# Supplementary Note: Sequence Edits at the Interface Between a Minibinder and a DUF2147 Domain-Containing Protein

The target is a DUF2147 domain-containing protein from an Alphaproteobacteria bacterium; the sequence shown may be one domain of it. The binder is a 65-residue minibinder.

Target sequence: MRAFSRLLIALCAVTQSAAAQPGASPEGRWLTERKHGIVEIYRCGADGTLCGRLVWFRIEQGDTNTQGVDLHNPDPARRNRSLCGLVFMTGFKPAAANVWEQGELYDPESGHTYHGTINLQPDGTLRLRGYIGIPLLGESNVWTRHIGPVPPCPNH

Starting binder sequence: MKKEDYIKEVEELGKGYPGFKLEKITDKVYFMKFVYDGNNYFVYTYFDEDDEVEKMAVNIEPVKQ

Co-folded model of the target and the binder:
Amino acid sequence: MRAFSRLLIALCAVTQSAAAQPGASPEGRWLTERKHGIVEIYRCGADGTLCGRLVWFRIEQGDTNTQGVDLHNPDPARRNRSLCGLVFMTGFKPAAANVWEQGELYDPESGHTYHGTINLQPDGTLRLRGYIGIPLLGESNVWTRHIGPVPPCPNH
Amino acid sequence: MKKEDYIKEVEELGKGYPGFKLEKITDKVYFMKFVYDGNNYFVYTYFDEDDEVEKMAVNIEPVKQ
């Protein structure tokens, strides 16, 4: 019978930290739904406005953007900018608990800009919705939190 | 975006739009309609062979008085 040992184990295990940060903040690093990028979400305004930058991305065989640059940007002067470190999410304002709205979402693959909404979901994932005009005319992607080191961008 | 997630999300968001209806046309094509800002919206959403959203075709018409 190990009832006494379990009491001692419980006393010794009191140091388990709050490393389990249950949905407290959308800030941090996120793996995109298709696993083609890692995004760092950070606070960029005192009012709690969020921004996001691409900190890693994948280049695959057959991709037309073999240099990892902002190839389809509507401004020709910006097309040679690296996707590594690109700030493509701006202006996501707090709207409710776990909800940020009115964001601007730039998609470097298409060169188009969309309205954006972020929802931090109860399961700890992050739902990003990009839309044109109204939220119903859009798509959502679910991102999972990335723990650990970020690999170097392929175009270093 | 996977088809299952698309359906779930637009059904939830659609609750806020007058006249919202979502219909399955085929396994790879869904249709929705709703009213917004005095206009009727008619949307066909197409899914590829992997059941991911491929495109949306939108037609907008004023609501008749």
């Amino acid at each position: 019978m190990r009832a006494f040992s379990r009491l001692l184990i419980a006393l010794c295990a009191v140091t388990q930290s709050a490393a389990a940060q249950p949905g407290a903040s959308p800030e941090g690093r996120w793996l995109t739904e298709r696993k083609h990028g890692i995004v760092e979400i950070y606070r960029c305004g005192a009012d709690g406005t969020l921004c996001g930058r691409l900190v890693w991305f994948r280049i695959e065989q057959g991709d037309t953007n073999t240099q990892g640059v902002d190839l389809h940007n509507p401004d020709p002067a910006r097309r040679n900018r690296s996707l590594c470190g690109l700030v493509f999410m701006t202006g996501f304002k707090p709207a409710a608990a776990n909800v940020w709205e009115q964001g601007e979402l730039y998609d470097p693959e298409s060169g188009h800009t969309y309205h954006g909404t972020i929802n931090l979901q109860p399961d700890g994932t992050l739902r990003l919705r990009g839309y044109i005009g109204i939220p119903l005319l859009g798509e959502s992607n679910v991102w999972t939190r990335h723990i650990g080191p970020v690999p170097p961008c392929p175009n270093h | 975006m996977k088809k299952e997630d698309y359906i779930k999300e637009v059904e939830e968001l659609g609750k806020g739009y007058p006249g919202f209806k979502l219909e399955k046309i085929t396994d790879k094509v869904y249709f929705m309609k709703f009213v917004y800002d005095g206009n009727n919206y008619f949307v066909y959403t197409y899914f590829d062979e992997d059941d991911e959203v491929e495109k949306m075709a939108v037609n907008i018409e004023p609501v008749k008085q």

No binder described here has been made or tested: the structures are computed, and so are the effects on binding.

## The site on the target

The target offers two kinds of surface. One is greasy: loop residues I134, P135, L136 and L137. The other is polar and charged: R127, R129, E139, S140 and N141 on strands, with E33 and R34 on a separate loop.

In the starting design, binder helix 1 places E9 in salt bridges with R127 and R129, and V10 against L136. Binder strand 2 brings M32, F34 and Y36 to the greasy loop, joined by Y17, F20 and Y41. M1 and V53 lie against E139.

## Helix 1, strand 2 and the loop facing E33 and R34

The first candidate is E9→K + V10→F + F34→Y. E9 pairs with both arginines and hydrogen-bonds to S140; V10 touches L136; F34 spans I134, L136 and L137. Applied to this binder, the three edits are predicted to yield a far looser binder of the target. The model settles on no reliable pose, so new contacts cannot be read. A likely contributor is K9, which would set positive charge beside R127 and R129, though the edits are not separated. The starting design stands.

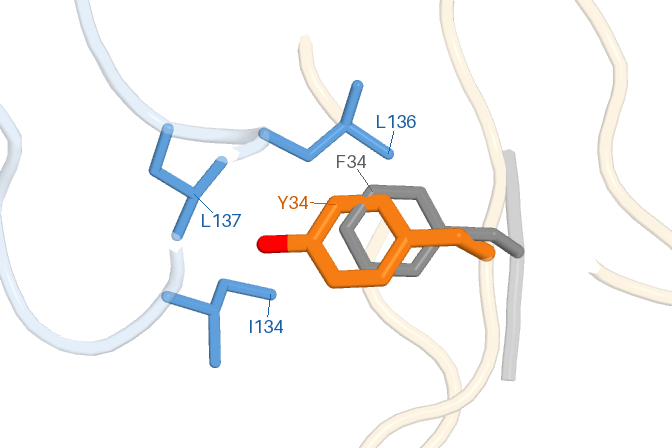
Close-up of F34→Y laid onto the earlier design's pose, with the old side chain in gray, the new one in orange and the target's I134, L136 and L137 in blue. The close-ups each come from a single predicted structure, whose polar contacts are dashed; a bond that most other predictions lack is treated as absent in the text.

The next candidate is a single edit, E52→Y, in a binder loop where E52 makes only slight contact with the target's R34. Variant E52→Y; predicted target affinity versus the best design so far: higher. Y52 now lies against both E33 and R34, while the binder's D48 and D50 form salt bridges with R34. The broad aromatic side chain probably covers this patch better than glutamate does. E52→Y is carried forward.

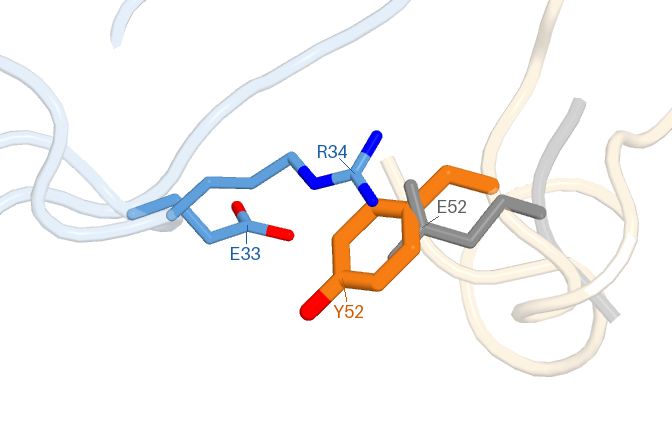
Close-up of E52→Y beside the target's E33 and R34.

M1→S + L13→I + Y52→E follows, returning position 52 to glutamate. M1 rests on E139 and S140, L13 on L136, and Y52 on E33 and R34. The predicted affinity conferred by this trio trails that of the best design so far. E52 does form a salt bridge with R34, and K2 gains one with E33, but D48 and D50 lose theirs, S1 has no lasting contact and V53 leaves E139. I13 reaches R129 as well as L136. Losing Y52 probably contributes, since the reverse edit alone was favorable. The trio is not kept.

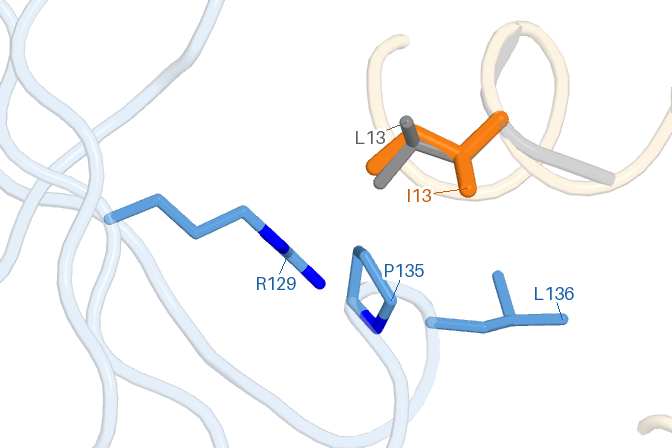
Close-up of L13→I near the target's R129, P135 and L136, with the old binder laid onto the new pose.

In V43→E + Y52→W, V43 sits on strand 3 at the edge of L137, and Y52 covers E33 and R34. Once both edits are made, the modelled interaction with the target is undermined. W52 still covers E33 and R34, and E43 still grazes L137, but V10, L13 and F20 all leave L136. D5 also returns to the neighborhood of like-charged E33. A charge at position 43 suits greasy L137 poorly, which may matter here, but the tryptophan cannot be ruled out as the cause. Y52 and V43 stay.

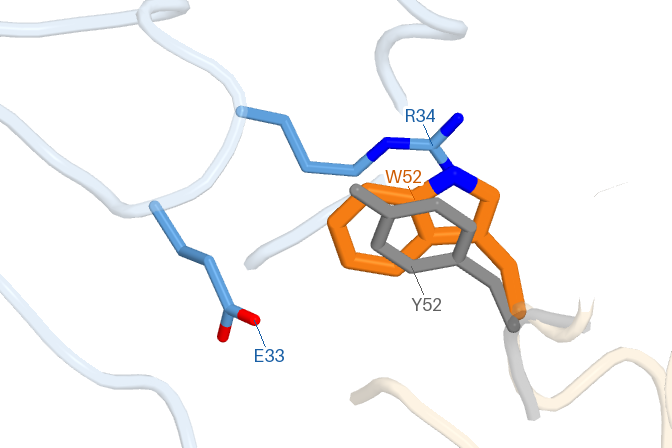
Close-up of Y52→W beside the target's E33 and R34, with the old binder laid onto the new pose.

The candidate K2→D + F34→P + Y36→R changes one slight contact, K2 near E33, and two strand 2 aromatics: F34 against I134, L136 and L137, and Y36 against I134. Engagement of the target by this variant is expected to wane severely, and no dependable pose emerges. Both strand edits remove an aromatic ring from the greasy loop, a plausible reason for the loss, although D2 also places negative charge near E33. None of the three is adopted.

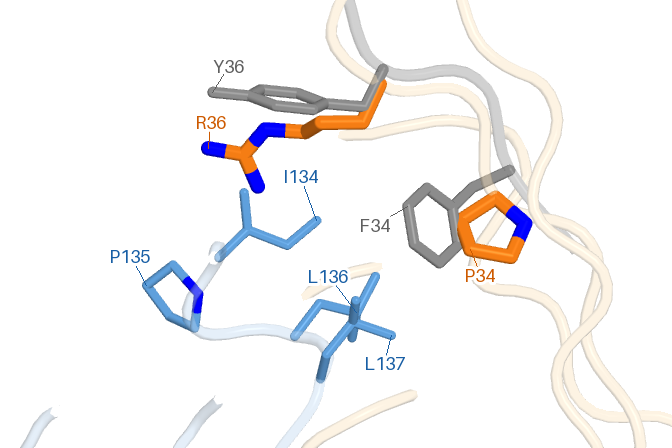
Close-up of F34→P and Y36→R laid onto the earlier design's pose, near the target's I134, P135, L136 and L137.

## The loop after helix 1, the N-terminus and strand 2

F20→Y tests a loop residue that touches L136. It is the F20→Y variant whose binding is modelled here, and that binding is predicted to be on par with that of the best design so far. Y20 keeps no steady contact with the target, which suggests that the contact made by F20 contributes little. The best design so far retains F20.

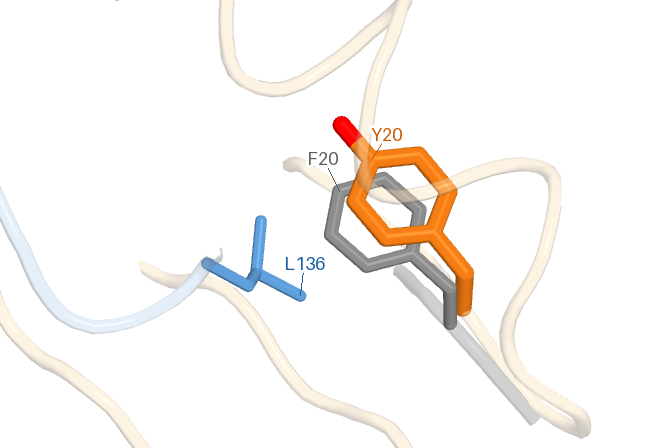
Close-up of F20→Y near the target's L136.

K2→N + Y17→L + V58→A alters two residues at the edge of the site, K2 by E33 and V58 by L137, and one more central, Y17, which lies against I134 and L136. Applied to this binder, the edits are predicted to yield a looser binder of the target. N2 and A58 keep their slight contacts and V43 gains one with L137, but L17 merely grazes L136 and no longer meets I134. The smaller, non-aromatic side chain probably covers less of the loop, though the edits came together. All three are dropped.

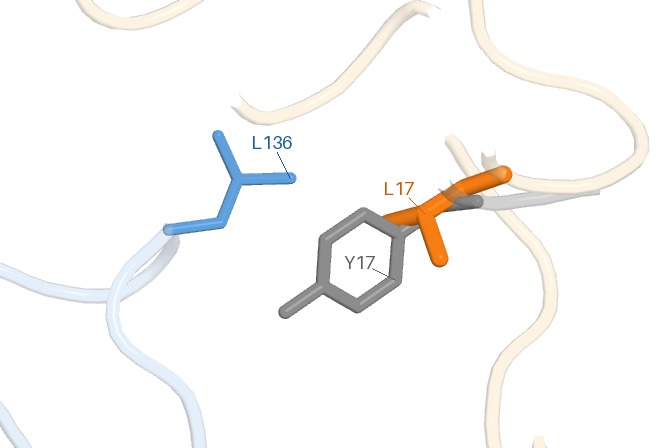
Close-up of Y17→L near the target's L136, with the old binder laid onto the new pose.

In M1→R + F34→L, M1 begins against E139 and S140, and F34 against I134, L136 and L137. Variant M1→R + F34→L; expected target affinity versus the best design so far: lower. R1 gains a salt bridge with E33 and lies against S140 and V142, yet L34 keeps only L136. The new charge pair evidently does not offset the total loss, and leucine's smaller surface may be part of it. M1 and F34 remain.

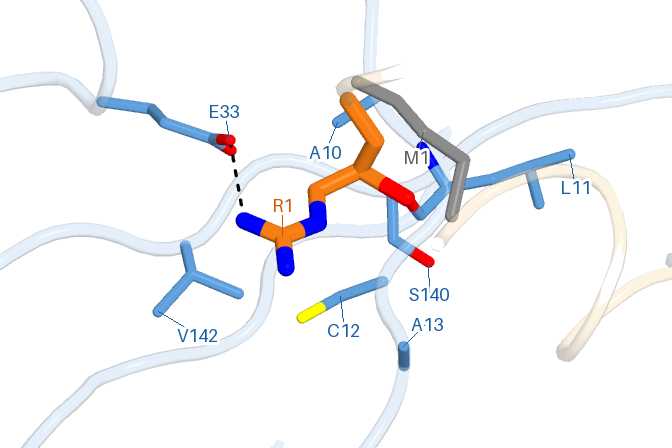
Close-up of M1→R with the target's A10, L11, C12, A13, E33, S140 and V142, the old binder laid onto the new pose.

M32→F + Y44→H pairs a strand 2 residue that rests on L136 with a strand 3 residue that has no steady target contact. The predicted affinity conferred by the pair exceeds that of the best design so far. F32 still meets L136, H44 still touches nothing lastingly, and Y6 gains E139 while V10 and F20 draw away from L136. An aromatic ring may suit L136 better than methionine's flexible chain, but a contribution from H44 cannot be excluded. Both edits are carried forward.

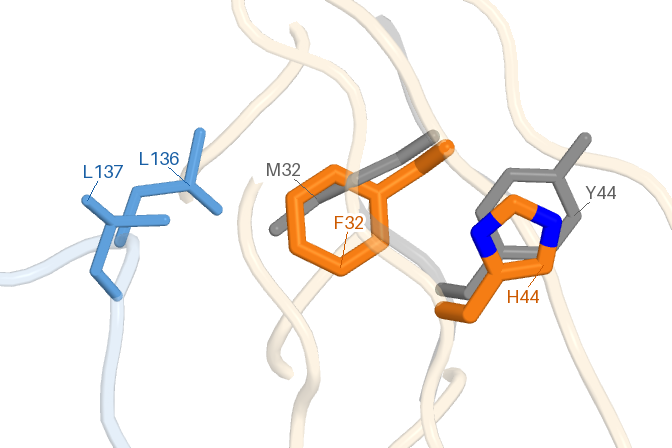
Close-up of M32→F and Y44→H, with the target's L136 and L137.

## Helix 1 and the strands that flank it

E9→F + V10→F + L13→I rewrites the target-facing side of helix 1. E9 holds R127 and R129 in salt bridges and hydrogen-bonds to S140, including its backbone; V10 grazes L136 and L13 rests on it. Once these edits are made, the interaction with the target is predicted to be severely undermined, with no trustworthy pose. Phenylalanine cannot pair with the two arginines, which probably accounts for part of the loss. The helix stays as it was.

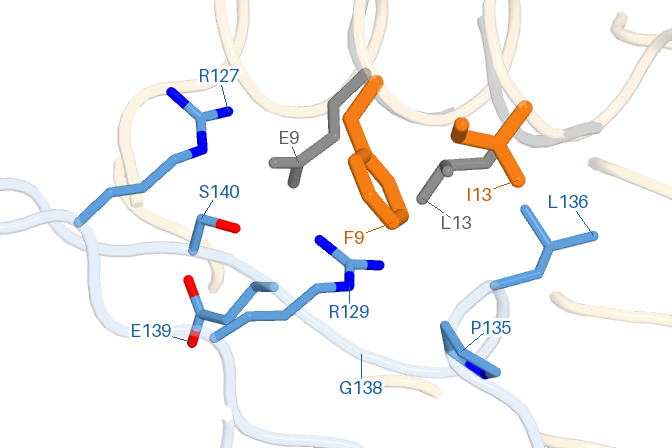
Close-up of E9→F and L13→I laid onto the earlier design's pose, among target residues including R127, R129, L136 and S140.

V10→Y + F32→L + Y36→R touches V10, at the edge of L136, F32, lying against L136, and Y36, lying against I134. Engagement of the target by this variant is predicted to wane severely, again without a reliable pose. R36 would bring charge to greasy I134, a likely handicap, but the larger Y10 and the smaller L32 are equally untested alone. The best design so far is unchanged.

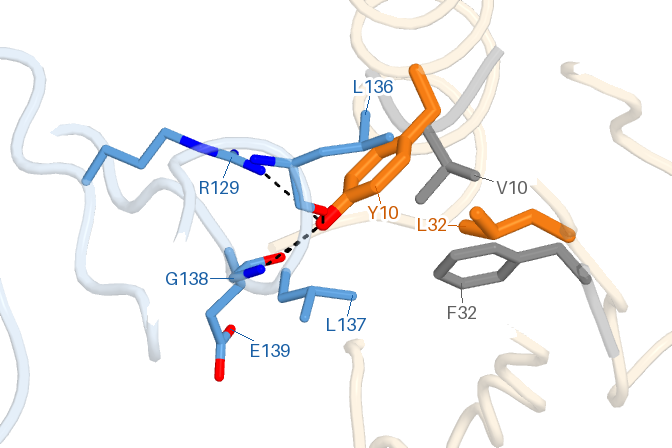
Close-up of V10→Y and F32→L near the target's R129, L136, L137, G138 and E139.

Y30→E changes a strand 2 residue with no steady target contact. It is the Y30→E variant whose binding is modelled here, and that binding is expected to be on par with that of the best design so far. E30 makes no lasting contact either, in keeping with a position away from the interface. The edit is not carried forward at this point.

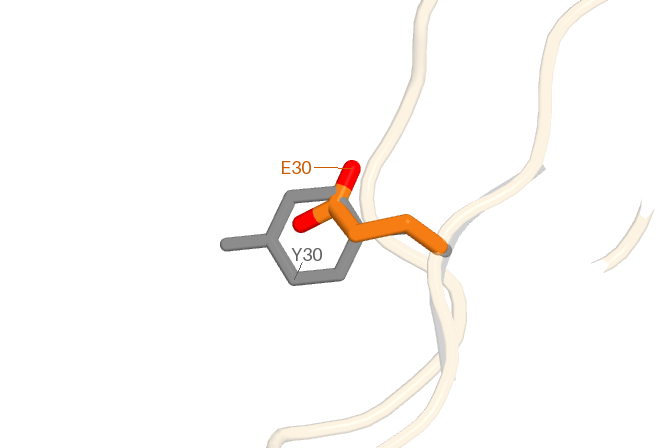
Close-up of Y30→E, with the old binder laid onto the new pose and no target residue close enough to be drawn.

L13→V + G14→L + V53→K combines two helix positions near L136, where L13 rests and G14 grazes, with V53, which lies against E139. Applied to this binder, the edits are predicted to yield a far looser binder of the target, and no pose can be relied on. The added bulk at G14 may crowd the helix against L136; K53, by contrast, looks suited to E139 on charge alone, so the cause remains open. None is kept.

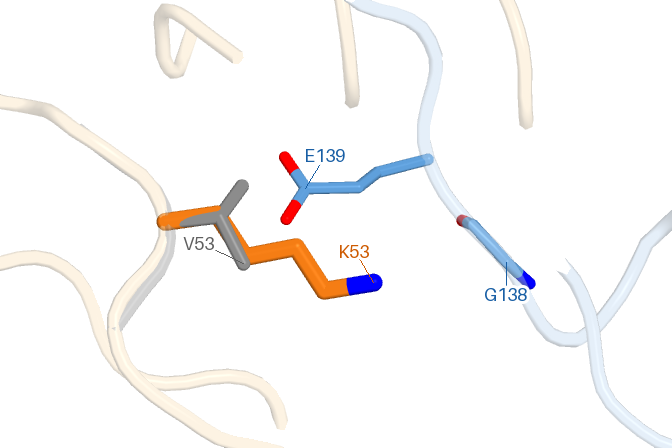
Close-up of V53→K laid onto the earlier design's pose, near the target's G138 and E139.

In F34→K + Y41→H + D50→R, F34 covers I134, L136 and L137, Y41 covers L137, and D50 forms a salt bridge with R34. Variant F34→K + Y41→H + D50→R; modelled target affinity versus the best design so far: far lower. No settled pose is found. K34 would put charge against a greasy surface and R50 would face like-charged R34; either could contribute. All three original residues stay.

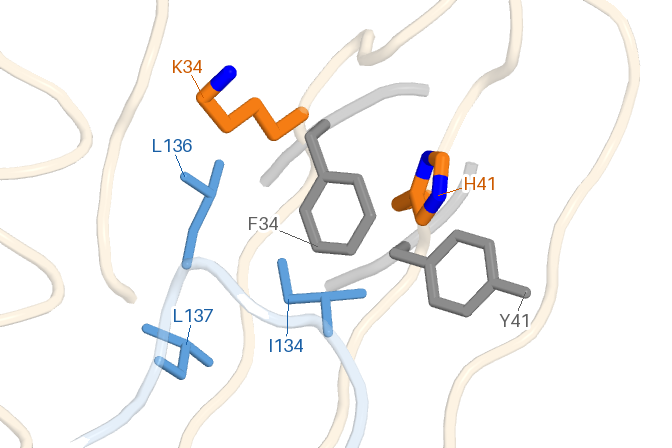
Close-up of F34→K and Y41→H near the target's I134, L136 and L137.

## Helix 1, position 17 and the edge of the strands

V10→T + L13→M + Y30→E joins a residue that grazes L136, one that rests on it, and one without steady contact. The predicted affinity conferred by the trio exceeds that of the best design so far. M13 now reaches R129, P135 and L136, T10 still grazes L136, and Y6 loses E139. Methionine's longer, flexible side chain probably helps it span this patch. Y30→E alone left predicted binding unchanged, so the gain more likely involves the helix edits, which are not separated. All three are carried forward.

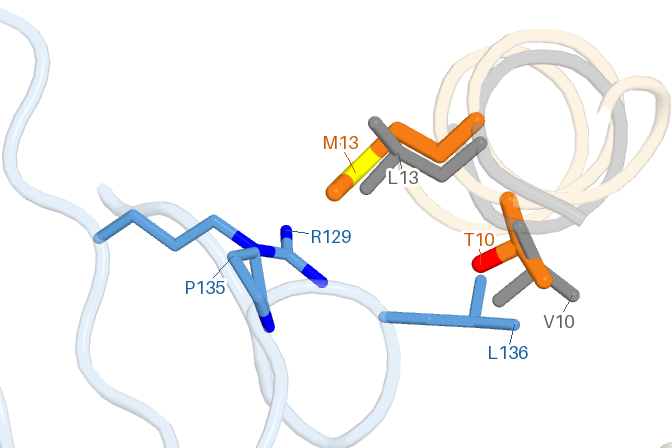
Close-up of V10→T and L13→M near the target's R129, P135 and L136.

E9→D + G14→M shortens the acid that pairs with R127 and R129 and hydrogen-bonds to S140, and enlarges the glycine that grazes L136. Once both edits are made, the interaction with the target is predicted to be severely undermined. D9 keeps both salt bridges but loses S140; M14 rests on L136, while Y17 loses I134. Aspartate's shorter reach may explain the lost hydrogen bond, but M14 could equally drive the decline. E9 and G14 remain.

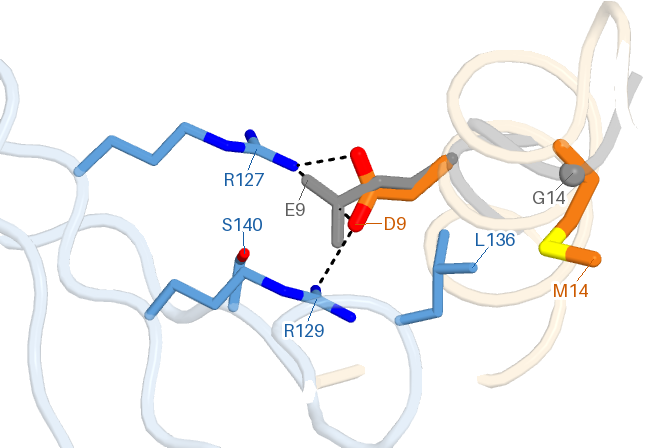
Close-up of E9→D and G14→M near the target's R127, R129, L136 and S140, with the old binder laid onto the new pose.

Y17→W is a single edit at the residue lying against I134 and L136. Engagement of the target by this variant is expected to wane. W17 meets the same two residues and F20 gains L136, so the contact list does not explain the loss. The binder's pose does shift, perhaps to make room for the larger ring system. Y17 is retained.

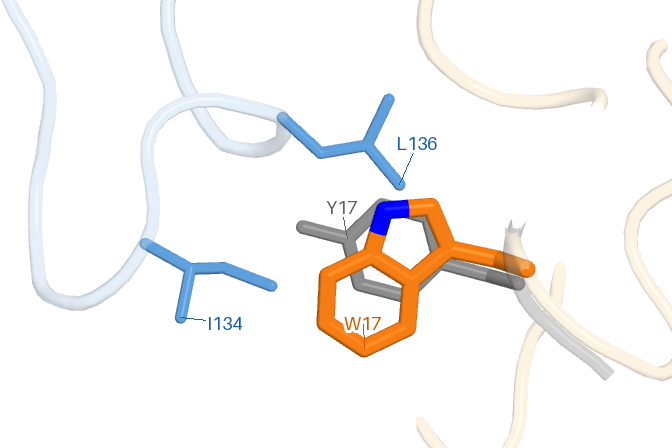
Close-up of Y17→W near the target's I134 and L136, with the old binder laid onto the new pose.

I25→V + Y36→H pairs a strand 1 residue without steady target contact with Y36, which lies against I134. It is this double variant whose binding is modelled here, and that binding is predicted to be on par with that of the best design so far. H36 still covers I134; F20 gains L136 and M1 leaves E139. Histidine's retained aromatic ring may be why the exchange is tolerated. Neither edit is adopted.

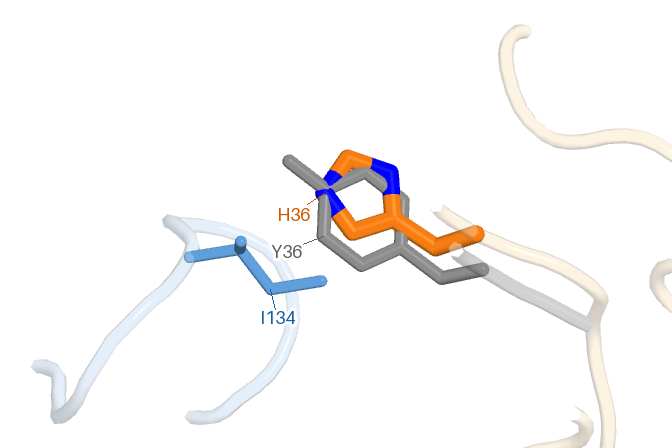
Close-up of Y36→H near the target's I134.

M13→E + V43→F alters M13, which spans R129, P135 and L136, and V43, which grazes L137. Applied to this binder, the pair is predicted to yield a far looser binder of the target, with no dependable pose. E13 could attract R129, but its charge suits P135 and L136 poorly, a plausible reason for the loss; F43 is not tested separately. Both original residues stay.

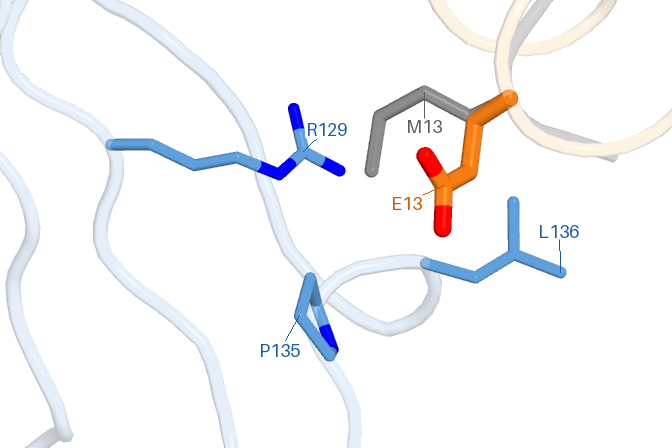
Close-up of M13→E laid onto the earlier design's pose, near the target's R129, P135 and L136.

## The complete interface

The best design overall carries V10→T + L13→M + Y30→E + M32→F + Y44→H + E52→Y, and is predicted to bind far more tightly than the starting design.

Final binder sequence: MKKEDYIKETEEMGKGYPGFKLEKITDKVEFFKFVYDGNNYFVHTYFDEDDYVEKMAVNIEPVKQ

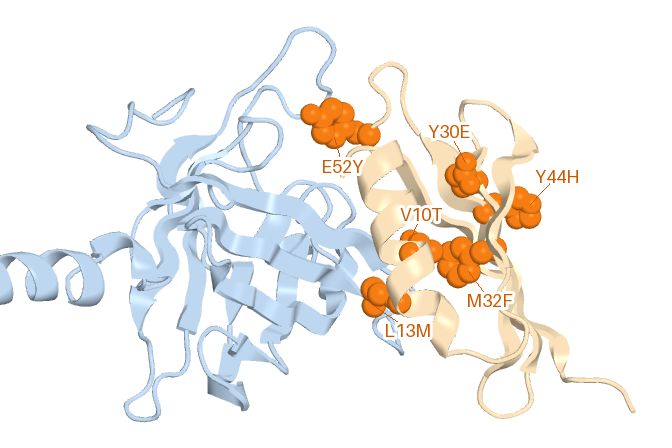
The whole final complex, with the target in pale blue, the binder in pale orange and the side chains that differ from the start as orange spheres.

## What this target wants from a binder

The predictions favor an acid at position 9, facing R127 and R129. Lysine, phenylalanine and even aspartate all appear in candidates with large predicted losses, though never alone. Beside it, methionine at 13 suits the mixed patch of R129, P135 and L136, while glutamate there is a poor prospect.

The greasy loop, I134 to L137, favors uncharged, mostly aromatic cover: Y17, F32, F34, Y36 and Y41. Tyrosine at 17 is the best supported, since tryptophan alone weakens predicted binding. Every replacement tried at F34 accompanies a loss, always alongside other edits. At 36, histidine is tolerated, whereas arginine appears only in severe failures. F20 seems dispensable.

Around E33 and R34, tyrosine at 52 has the clearest support, having improved on glutamate by itself. D48 and D50 complement R34, so positive charge at 50 is best avoided. M1 also belongs to this interface, its backbone hydrogen-bonding to E33, E139 and N141 in the final model; both replacements tried there coincide with weaker predicted binding. Above all, the predictions favor matching charge to charge at the arginines and keeping charge away from the greasy loop.